# Shaping an antibody Fv against a DUF4326 protein

The starting design was an antibody Fv set against the DUF4326 domain-containing protein of Vapseptimavirus VAP7. All structures and binding effects described here were computed, and experiments would be needed to confirm them.

Target: MAKCKAVHKNFNKYDVYIGRGGMWGNYAFEEGMTRSQAIAAYEKYLLADELLMAQLPTLIGKRLGCYCRREDDPTKSKPCHGDIIAKYVNRLGNPFFKSFTKRIMGLHRKHFPNSGVTIP

Starting design: VH: QVQLVQSGGGVVQPRRSLRLSCAASGFTFRRYYMHWVRQAPGKGLEWVAVILHGRGKTYYADSVKGRFTVSRDNSKNTLYLQMNSLRAEDTSVYYCARQNDLLADSKVYRDAIDTWGQGTLVTVSS VL: QPVLTQPPSASGSPGQRVTISCSGSSSNIGRYDINWYQQLPGTAPKLLIYSDDKRLSGVPDRFSGSKSGTSASLAISGLQSEDEAVYYCAALGESLNNLYVFGGGTKLTVL

Predicted starting complex, target first:
Amino acid sequence: MAKCKAVHKNFNKYDVYIGRGGMWGNYAFEEGMTRSQAIAAYEKYLLADELLMAQLPTLIGKRLGCYCRREDDPTKSKPCHGDIIAKYVNRLGNPFFKSFTKRIMGLHRKHFPNSGVTIP
Amino acid sequence: QVQLVQSGGGVVQPRRSLRLSCAASGFTFRRYYMHWVRQAPGKGLEWVAVILHGRGKTYYADSVKGRFTVSRDNSKNTLYLQMNSLRAEDTSVYYCARQNDLLADSKVYRDAIDTWGQGTLVTVSS
Amino acid sequence: QPVLTQPPSASGSPGQRVTISCSGSSSNIGRYDINWYQQLPGTAPKLLIYSDDKRLSGVPDRFSGSKSGTSASLAISGLQSEDEAVYYCAALGESLNNLYVFGGGTKLTVL
């Protein structure tokens, strides 16, 4: 299954914008947080948001456009909340995460009953 | 079809309050970011506020922060703007607007404001 | 407060091609996916172009968007009198006090 990953939107083609202003922005960030704190806050925020969790299946195999990752220059690449999104997306369809996959697909069908998205 | 129908404008004295309404139809309202954008007479568009999906967080332009409150009633598919402590510089046409960034309901990812209400004039004059 | 800069006006005669620019005020315009709006006199704005160069369904192909590393542009070929409007570029913003940014607008006059 193709992996979801964060990419720098200015140096890569991307499918979904994940910066602020968009649905996947880190709205758990507060001034004064370190990068590590902001990412940890985002993970808690994501896991608590039923609509965002329900949409994870739409991100399978997608490139998430952010301003942090630099595949063109790994020495400038920084962790971001896109890594958290990709982590949970990439669990979908993994046999070690069957209950997670069942829960997320249940949420997806509840919120988007006419979606054609499936897990192989 | 996607529609946003606005109401609640009018003429009001400074320091008074108004509440604007924006009734949504043709889409699953609770899933979308909703914006308020204003336009002073003869001027450009100015972003005012956003409310995120669900019972979502709200964010405001500095010019209105502390005075304006955006809210949504997802059971009534209605967006609101409560405007308190109104000033002459708040005189504008106010638009509600939908941001479309859902991939699940469409194959087309826009990540943009794609639908606007008809606008509601608010005039603040002494 | 716009961070996107547009000329205040533009003009052209019927049948000509006109181009409206949009540039970033403090950073590379390439950070933004640029949307374009048309506002006809007395009406609400209408989305024309999203993601720099993608036309919304129903928008004539004589409208086109493009972006270089220094500016974005809306081009209108075969100019018609009904194209007389104010045009705005816009983008999702990065600051929590400005999450959707509009340019100042360009008033297009058809001569």

Residues are numbered sequentially along each chain, and the binder's are marked VH or VL. Both chains converged on the target loop from Arg20 to Tyr27, with VH Tyr33, Leu52, Lys57 and Tyr59 gathered around target Tyr27. CDR-H1 and CDR-H2 also reached a helical patch around target Leu51, while CDR-H3 extended to target Val16 and Tyr17. Each round made swaps in the template, the best design up to that point.

## Round 1

With threonine in place of VH Tyr33 and lysine in place of VH Leu102, the design ranked far worse. The tyrosine had lain against target Gly22, Met23 and Tyr27, hydrogen-bonding to the loop's backbone, whereas the leucine only grazed the target. Losing the ring is the likelier cause, but the variant could not be placed reliably.

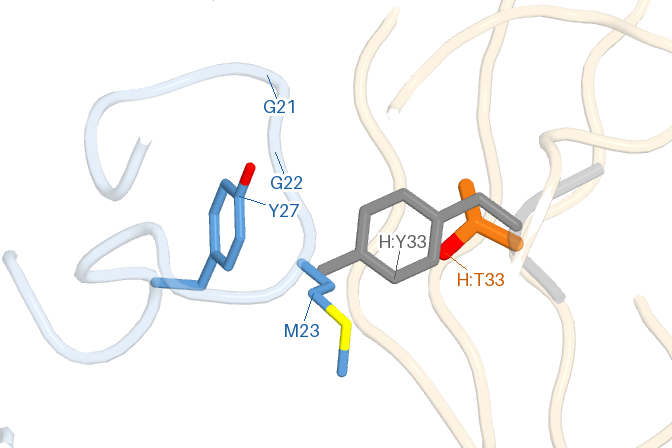
Threonine in place of VH Tyr33 by target Gly21, Gly22, Met23 and Tyr27, with the old side chain gray, the new orange and the target blue. Each close-up shows one of several predicted models, with close polar atoms joined by dashes; the discussion ignores those that don't recur across predictions.

## Round 2

Aspartate in place of VH Tyr109 and serine in place of VL Leu92 ranked worse. The tyrosine had covered target Val16, and the leucine target Tyr17 and Gly21. With smaller, polar side chains there, the Fv took a different pose, with the aspartate by target Phe100 and the serine hydrogen-bonded to target Asn94.

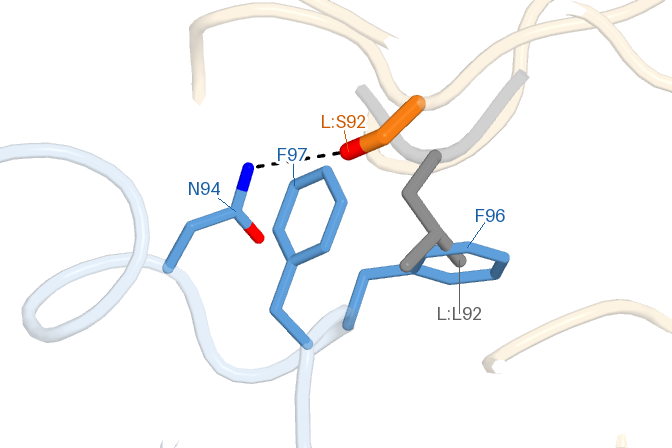
Serine in place of VL Leu92 by target Asn94, Phe96 and Phe97, with the old binder overlaid on the new pose.

## Round 3

Threonine in place of VH Gln99, with tyrosine in place of VL Gly93, ranked far worse. The glutamine had hydrogen-bonded to the backbone of target Gly21, which the glycine skirted. Shorter reach or crowding could be responsible, though no dependable pose emerged.

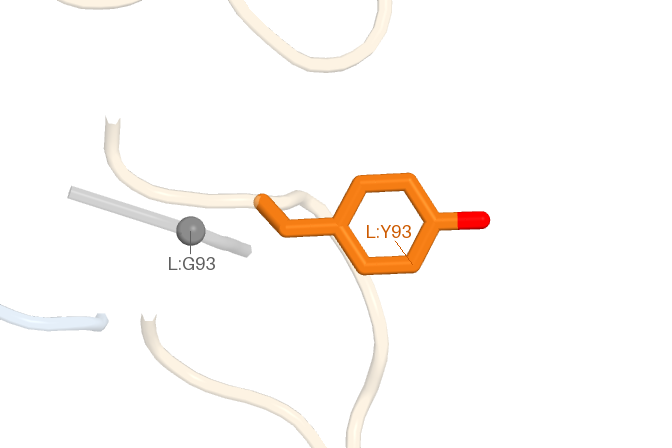
Tyrosine in place of VL Gly93, overlaid on the earlier pose.

## Round 4

The modelled interface improved with histidine in place of VH Arg31, and this became the template. Histidine kept the packing against target Leu51, His111 and Phe112 but gave up a hydrogen bond to the His111 backbone. A compact, mostly neutral ring may suit this largely nonpolar patch better than a flexible cation.

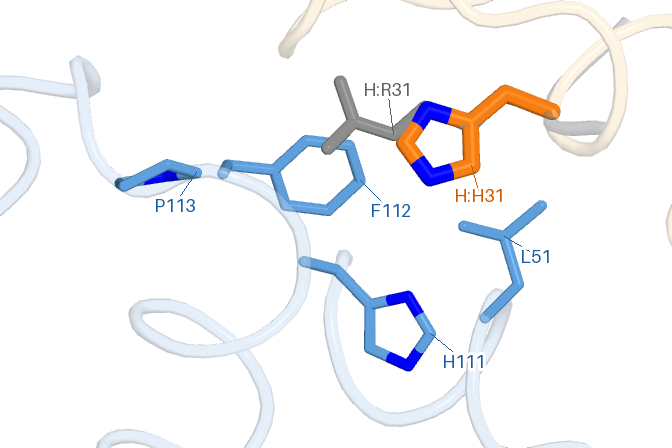
Histidine in place of VH Arg31, by target Leu51, His111 and Phe112.

## Round 5

Phenylalanine in place of both VH Tyr33 and VH Leu103 ranked far better, and both swaps were kept. VH Phe33 still met target Gly22, Met23 and Tyr27, without the hydroxyl's hydrogen bonds, and VH Phe103 rested on target Thr58 as leucine had. Easier burial of the first or broader packing by the second may have helped, but their contributions could not be separated.

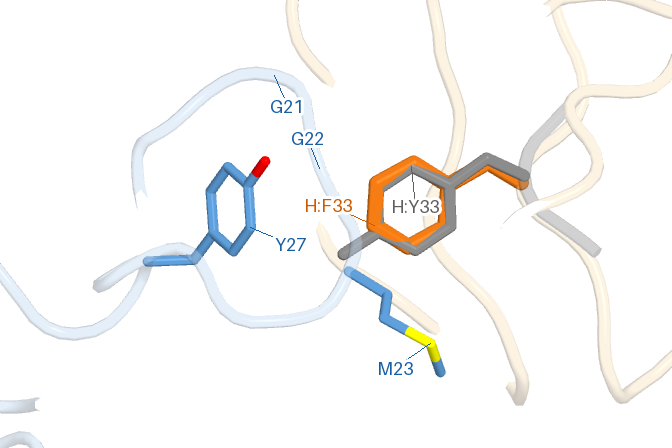
Phenylalanine in place of VH Tyr33, by target Gly22, Met23 and Tyr27.

## Round 6

Tryptophan in place of VH Phe33 ranked about the same, so phenylalanine stayed. The indole kept the existing partners and added target Gly21, suggesting room for a larger ring but little reward.

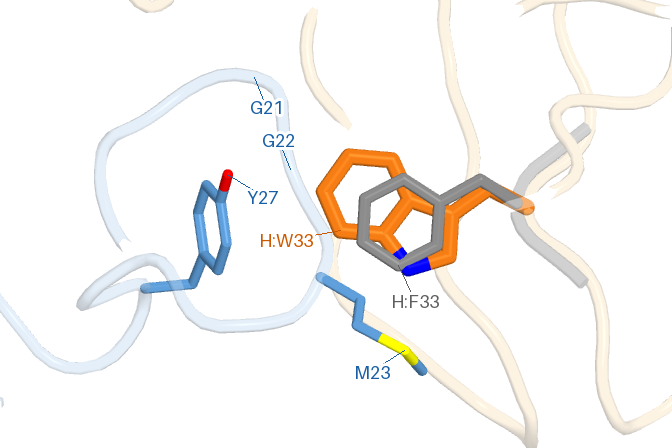
Tryptophan in place of VH Phe33, by target Gly21, Gly22, Met23 and Tyr27.

## Round 7

With leucine in place of VH Tyr59 and phenylalanine in place of VH Tyr109, the modelled interface deteriorated. Leucine still touched target Tyr27, perhaps less effectively than a ring, while VH Phe109 lost hold of target Val16. New contacts elsewhere, including VH Phe103 against target His108, did not compensate.

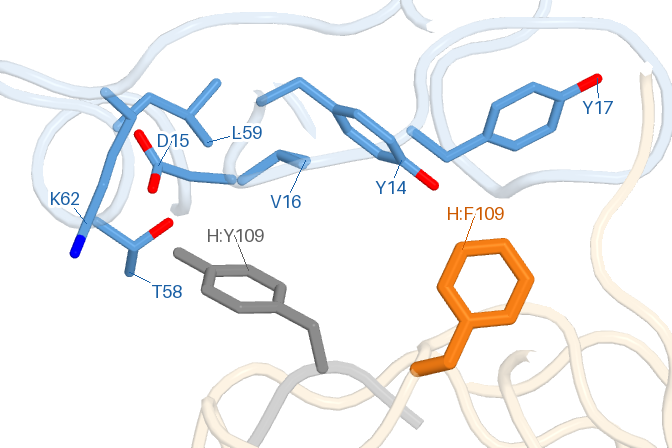
Phenylalanine in place of VH Tyr109, with target Val16, Tyr17 and Thr58.

## Round 8

Glutamate in place of VH Asp111 made little difference and was not retained. Aspartate had only brushed target Tyr17; the longer side chain lay against it and hydrogen-bonded to its backbone. The cost of desolvating a carboxylate may have cancelled that gain.

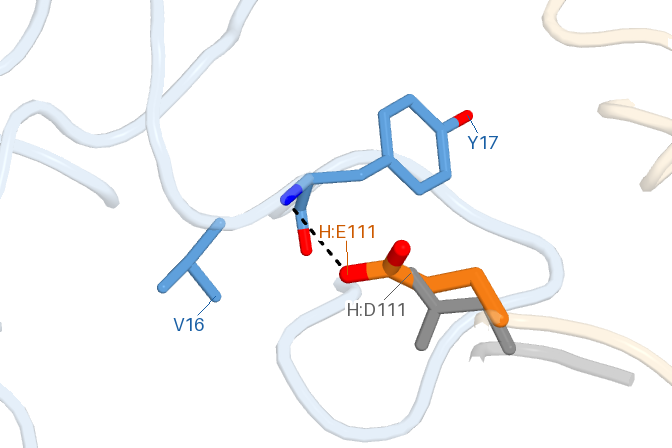
Glutamate in place of VH Asp111, by target Val16 and Tyr17.

## Round 9

Phenylalanine in place of VL Tyr32 left the ranking essentially level, and the template stood. Either ring scarcely reached target Lys9, so the hydroxyl seemed dispensable here. Elsewhere, VL Leu99 gained contact with target Gly21, and the VL Glu94 backbone lost its hydrogen bond to target Arg20.

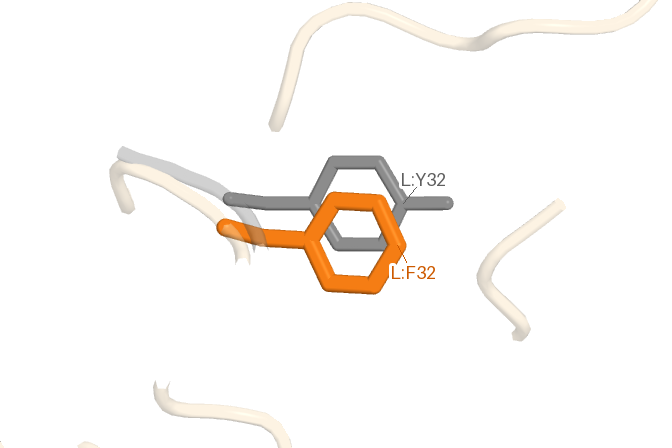
Phenylalanine in place of VL Tyr32.

## Round 10

Tyrosine in place of VH Phe33 and glycine in place of VH Tyr109 ranked far worse. The restored tyrosine hydrogen-bonded to the backbone of target Gly22 but lost target Tyr27. Glycine gave up target Val16 and may have loosened CDR-H3. Either swap could have contributed.

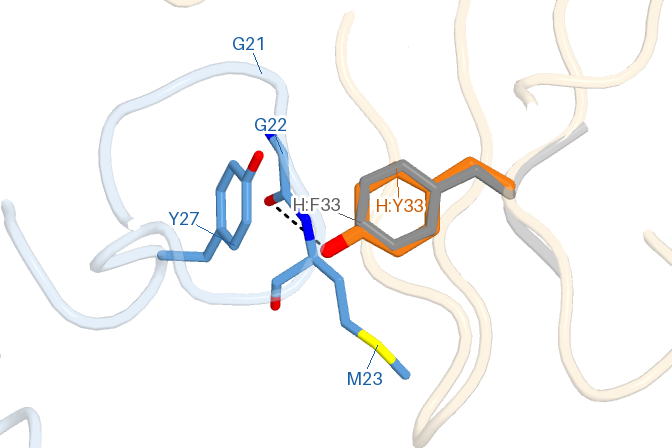
Tyrosine in place of VH Phe33, with target Gly22, Met23 and Tyr27.

## Round 11

Given serine in place of VH Leu52 and phenylalanine in place of VL Leu99, the modelled interface deteriorated sharply. Target Tyr27 lost both the packing of VH Leu52 and its backbone hydrogen bond with VH Lys57. The new phenylalanine reached target Gly21 and Tyr27, but apparently could not replace that support.

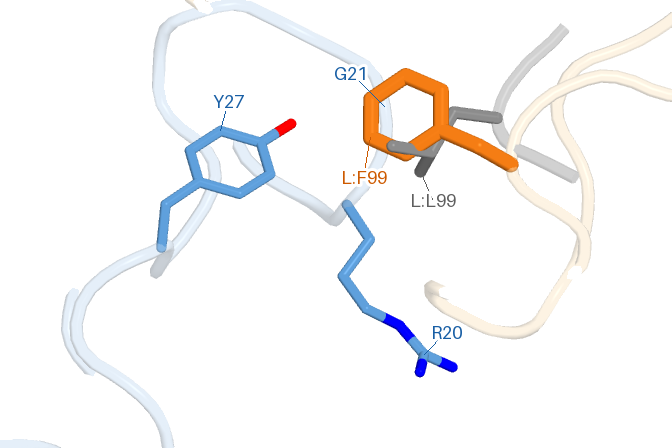
Phenylalanine in place of VL Leu99, by target Arg20, Gly21 and Tyr27.

## Round 12

Leucine in place of VH Phe33 and arginine in place of VL Leu92 ranked about level with the template, which was kept. Of the ring's partners, leucine held only target Met23, while arginine preserved the packing against target Tyr17 and Gly21. New contacts, such as VH His53 against target Met23, may have offset the smaller side chain.

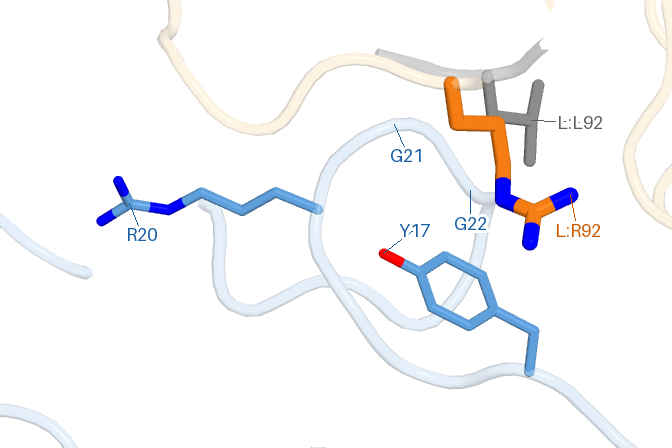
Arginine in place of VL Leu92, by target Tyr17, Arg20 and Gly21.

## Round 13

Alanine in place of VH Tyr59, with tyrosine in place of VH Asp105, ranked far worse. Alanine fell short of target Tyr27, whereas the new tyrosine settled against target Phe112, which aspartate had hardly touched. Uncovering target Tyr27 is a plausible cause, though the swaps were not tested separately.

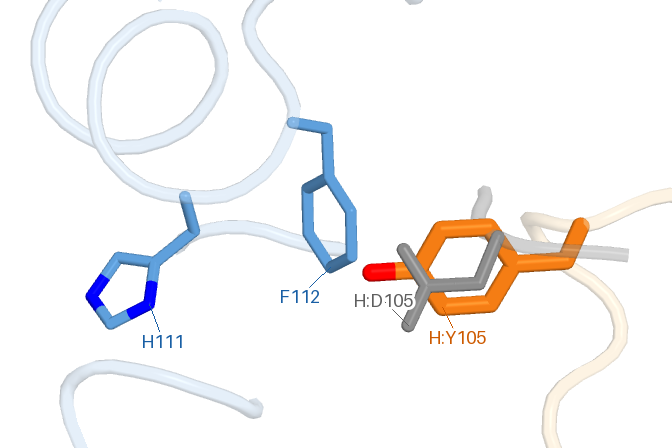
Tyrosine in place of VH Asp105, by target His111 and Phe112.

## Round 14

Tryptophan in place of VH Asp101 brought no clear change and was set aside. It stayed against target Met23 and traded a hydrogen bond to that residue's backbone for contact with target Gln55, seemingly an even exchange.

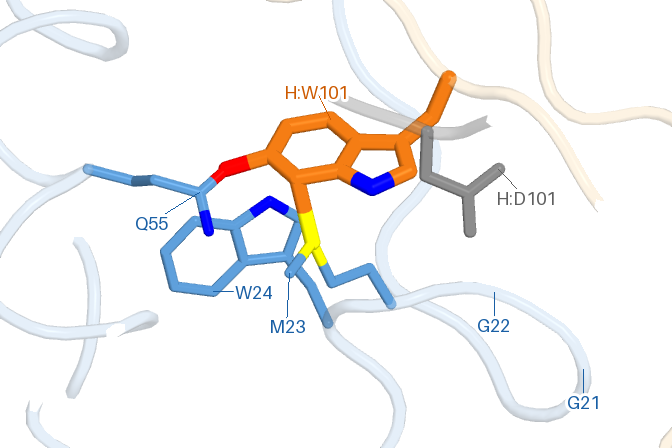
Tryptophan in place of VH Asp101, by target Met23, Trp24 and Gln55.

## Round 15

With arginine in place of VH Tyr109 and tyrosine in place of VH Asp111, the modelled interface improved, and both entered the template. Arginine kept contact with target Val16, hydrogen-bonded to target Thr58, and paired backbone to backbone with target Asp15 and Tyr17. The tyrosine spread over target Tyr17, Gly21 and Gly22, where aspartate had made little contact. Between them, VH Arg110 engaged target Tyr14 and Asp15, suggesting that the whole segment fitted more closely.

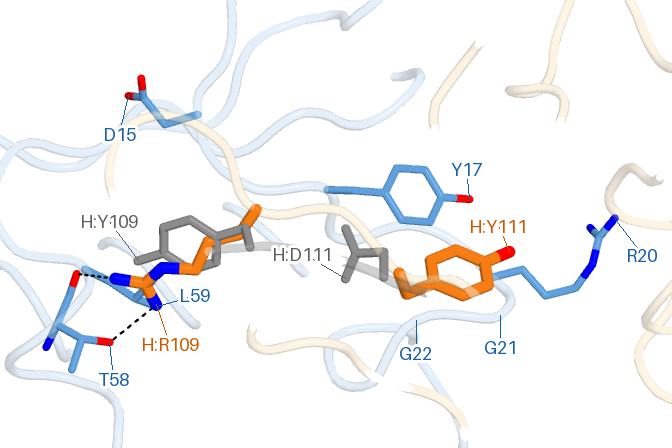
Arginine in place of VH Tyr109 and tyrosine in place of VH Asp111, by target Asp15, Tyr17, Gly21 and Thr58.

## Round 16

Phenylalanine in place of both VH Leu102 and VL Ser95 ranked about the same, and neither swap was kept. The old residues had sat at the fringe, near target Gln55 and Arg20 respectively. The VH ring found no lasting partner and the VL ring only skimmed target Arg20, so the added bulk probably went unused.

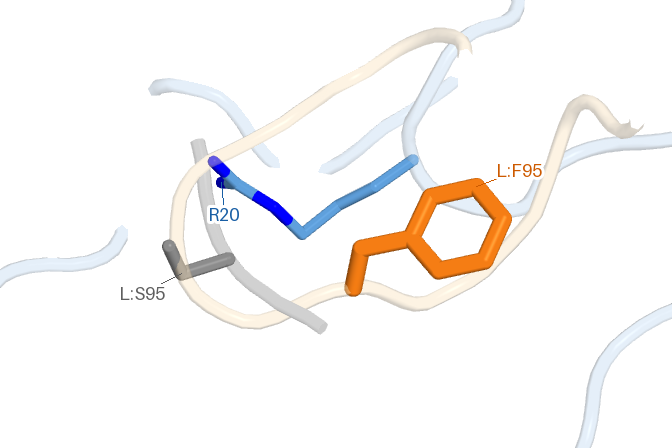
Phenylalanine in place of VL Ser95, near target Arg20.

## What this target wants from a binder

The best design came from round 15 and ranked far better than the start, with a confidently predicted interface. It carried VH His31, Phe33, Phe103, Arg109 and Tyr111, with VL unchanged.

Final design: VH: QVQLVQSGGGVVQPRRSLRLSCAASGFTFRHYFMHWVRQAPGKGLEWVAVILHGRGKTYYADSVKGRFTVSRDNSKNTLYLQMNSLRAEDTSVYYCARQNDLFADSKVRRYAIDTWGQGTLVTVSS VL: QPVLTQPPSASGSPGQRVTISCSGSSSNIGRYDINWYQQLPGTAPKLLIYSDDKRLSGVPDRFSGSKSGTSASLAISGLQSEDEAVYYCAALGESLNNLYVFGGGTKLTVL

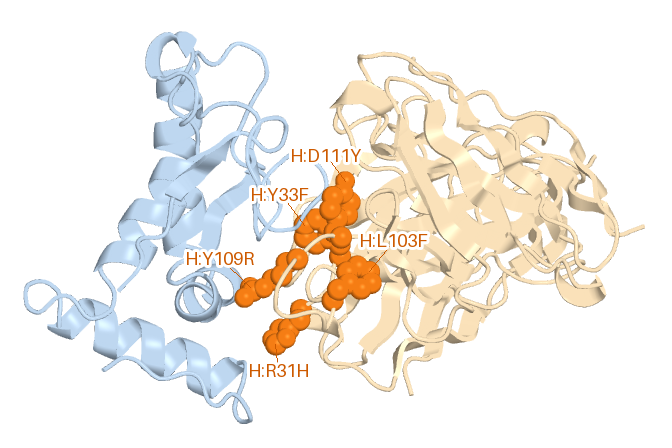
The final complex, with the target pale blue, the binder pale orange and the changed side chains as orange spheres.

The predictions favored histidine at VH 31 against target Leu51, His111 and Phe112, and a sizeable nonpolar residue at VH 33 against target Met23. Phenylalanine arrived there together with VH Phe103, and tryptophan or, in a paired swap, leucine did about as well. In CDR-H3, they favored VH Arg109 and Tyr111 as a pair along target Asp15 to Gly22.

They also favored keeping hydrophobic VH Leu52 and aromatic VH Tyr59 around target Tyr27. Polar support persisted from VH His53 to target Asp49 and from VH Lys57 and Gln99 to the target backbone, while CDR-L3 leucines flanked target Arg20.

The main thing to avoid appeared to be shrinking VH 33, 52, 59, 99 or 109 to a small side chain: every such design ranked worse, although each carried a second swap. Extra bulk or a new hydrogen bond did not by itself ensure better predicted binding.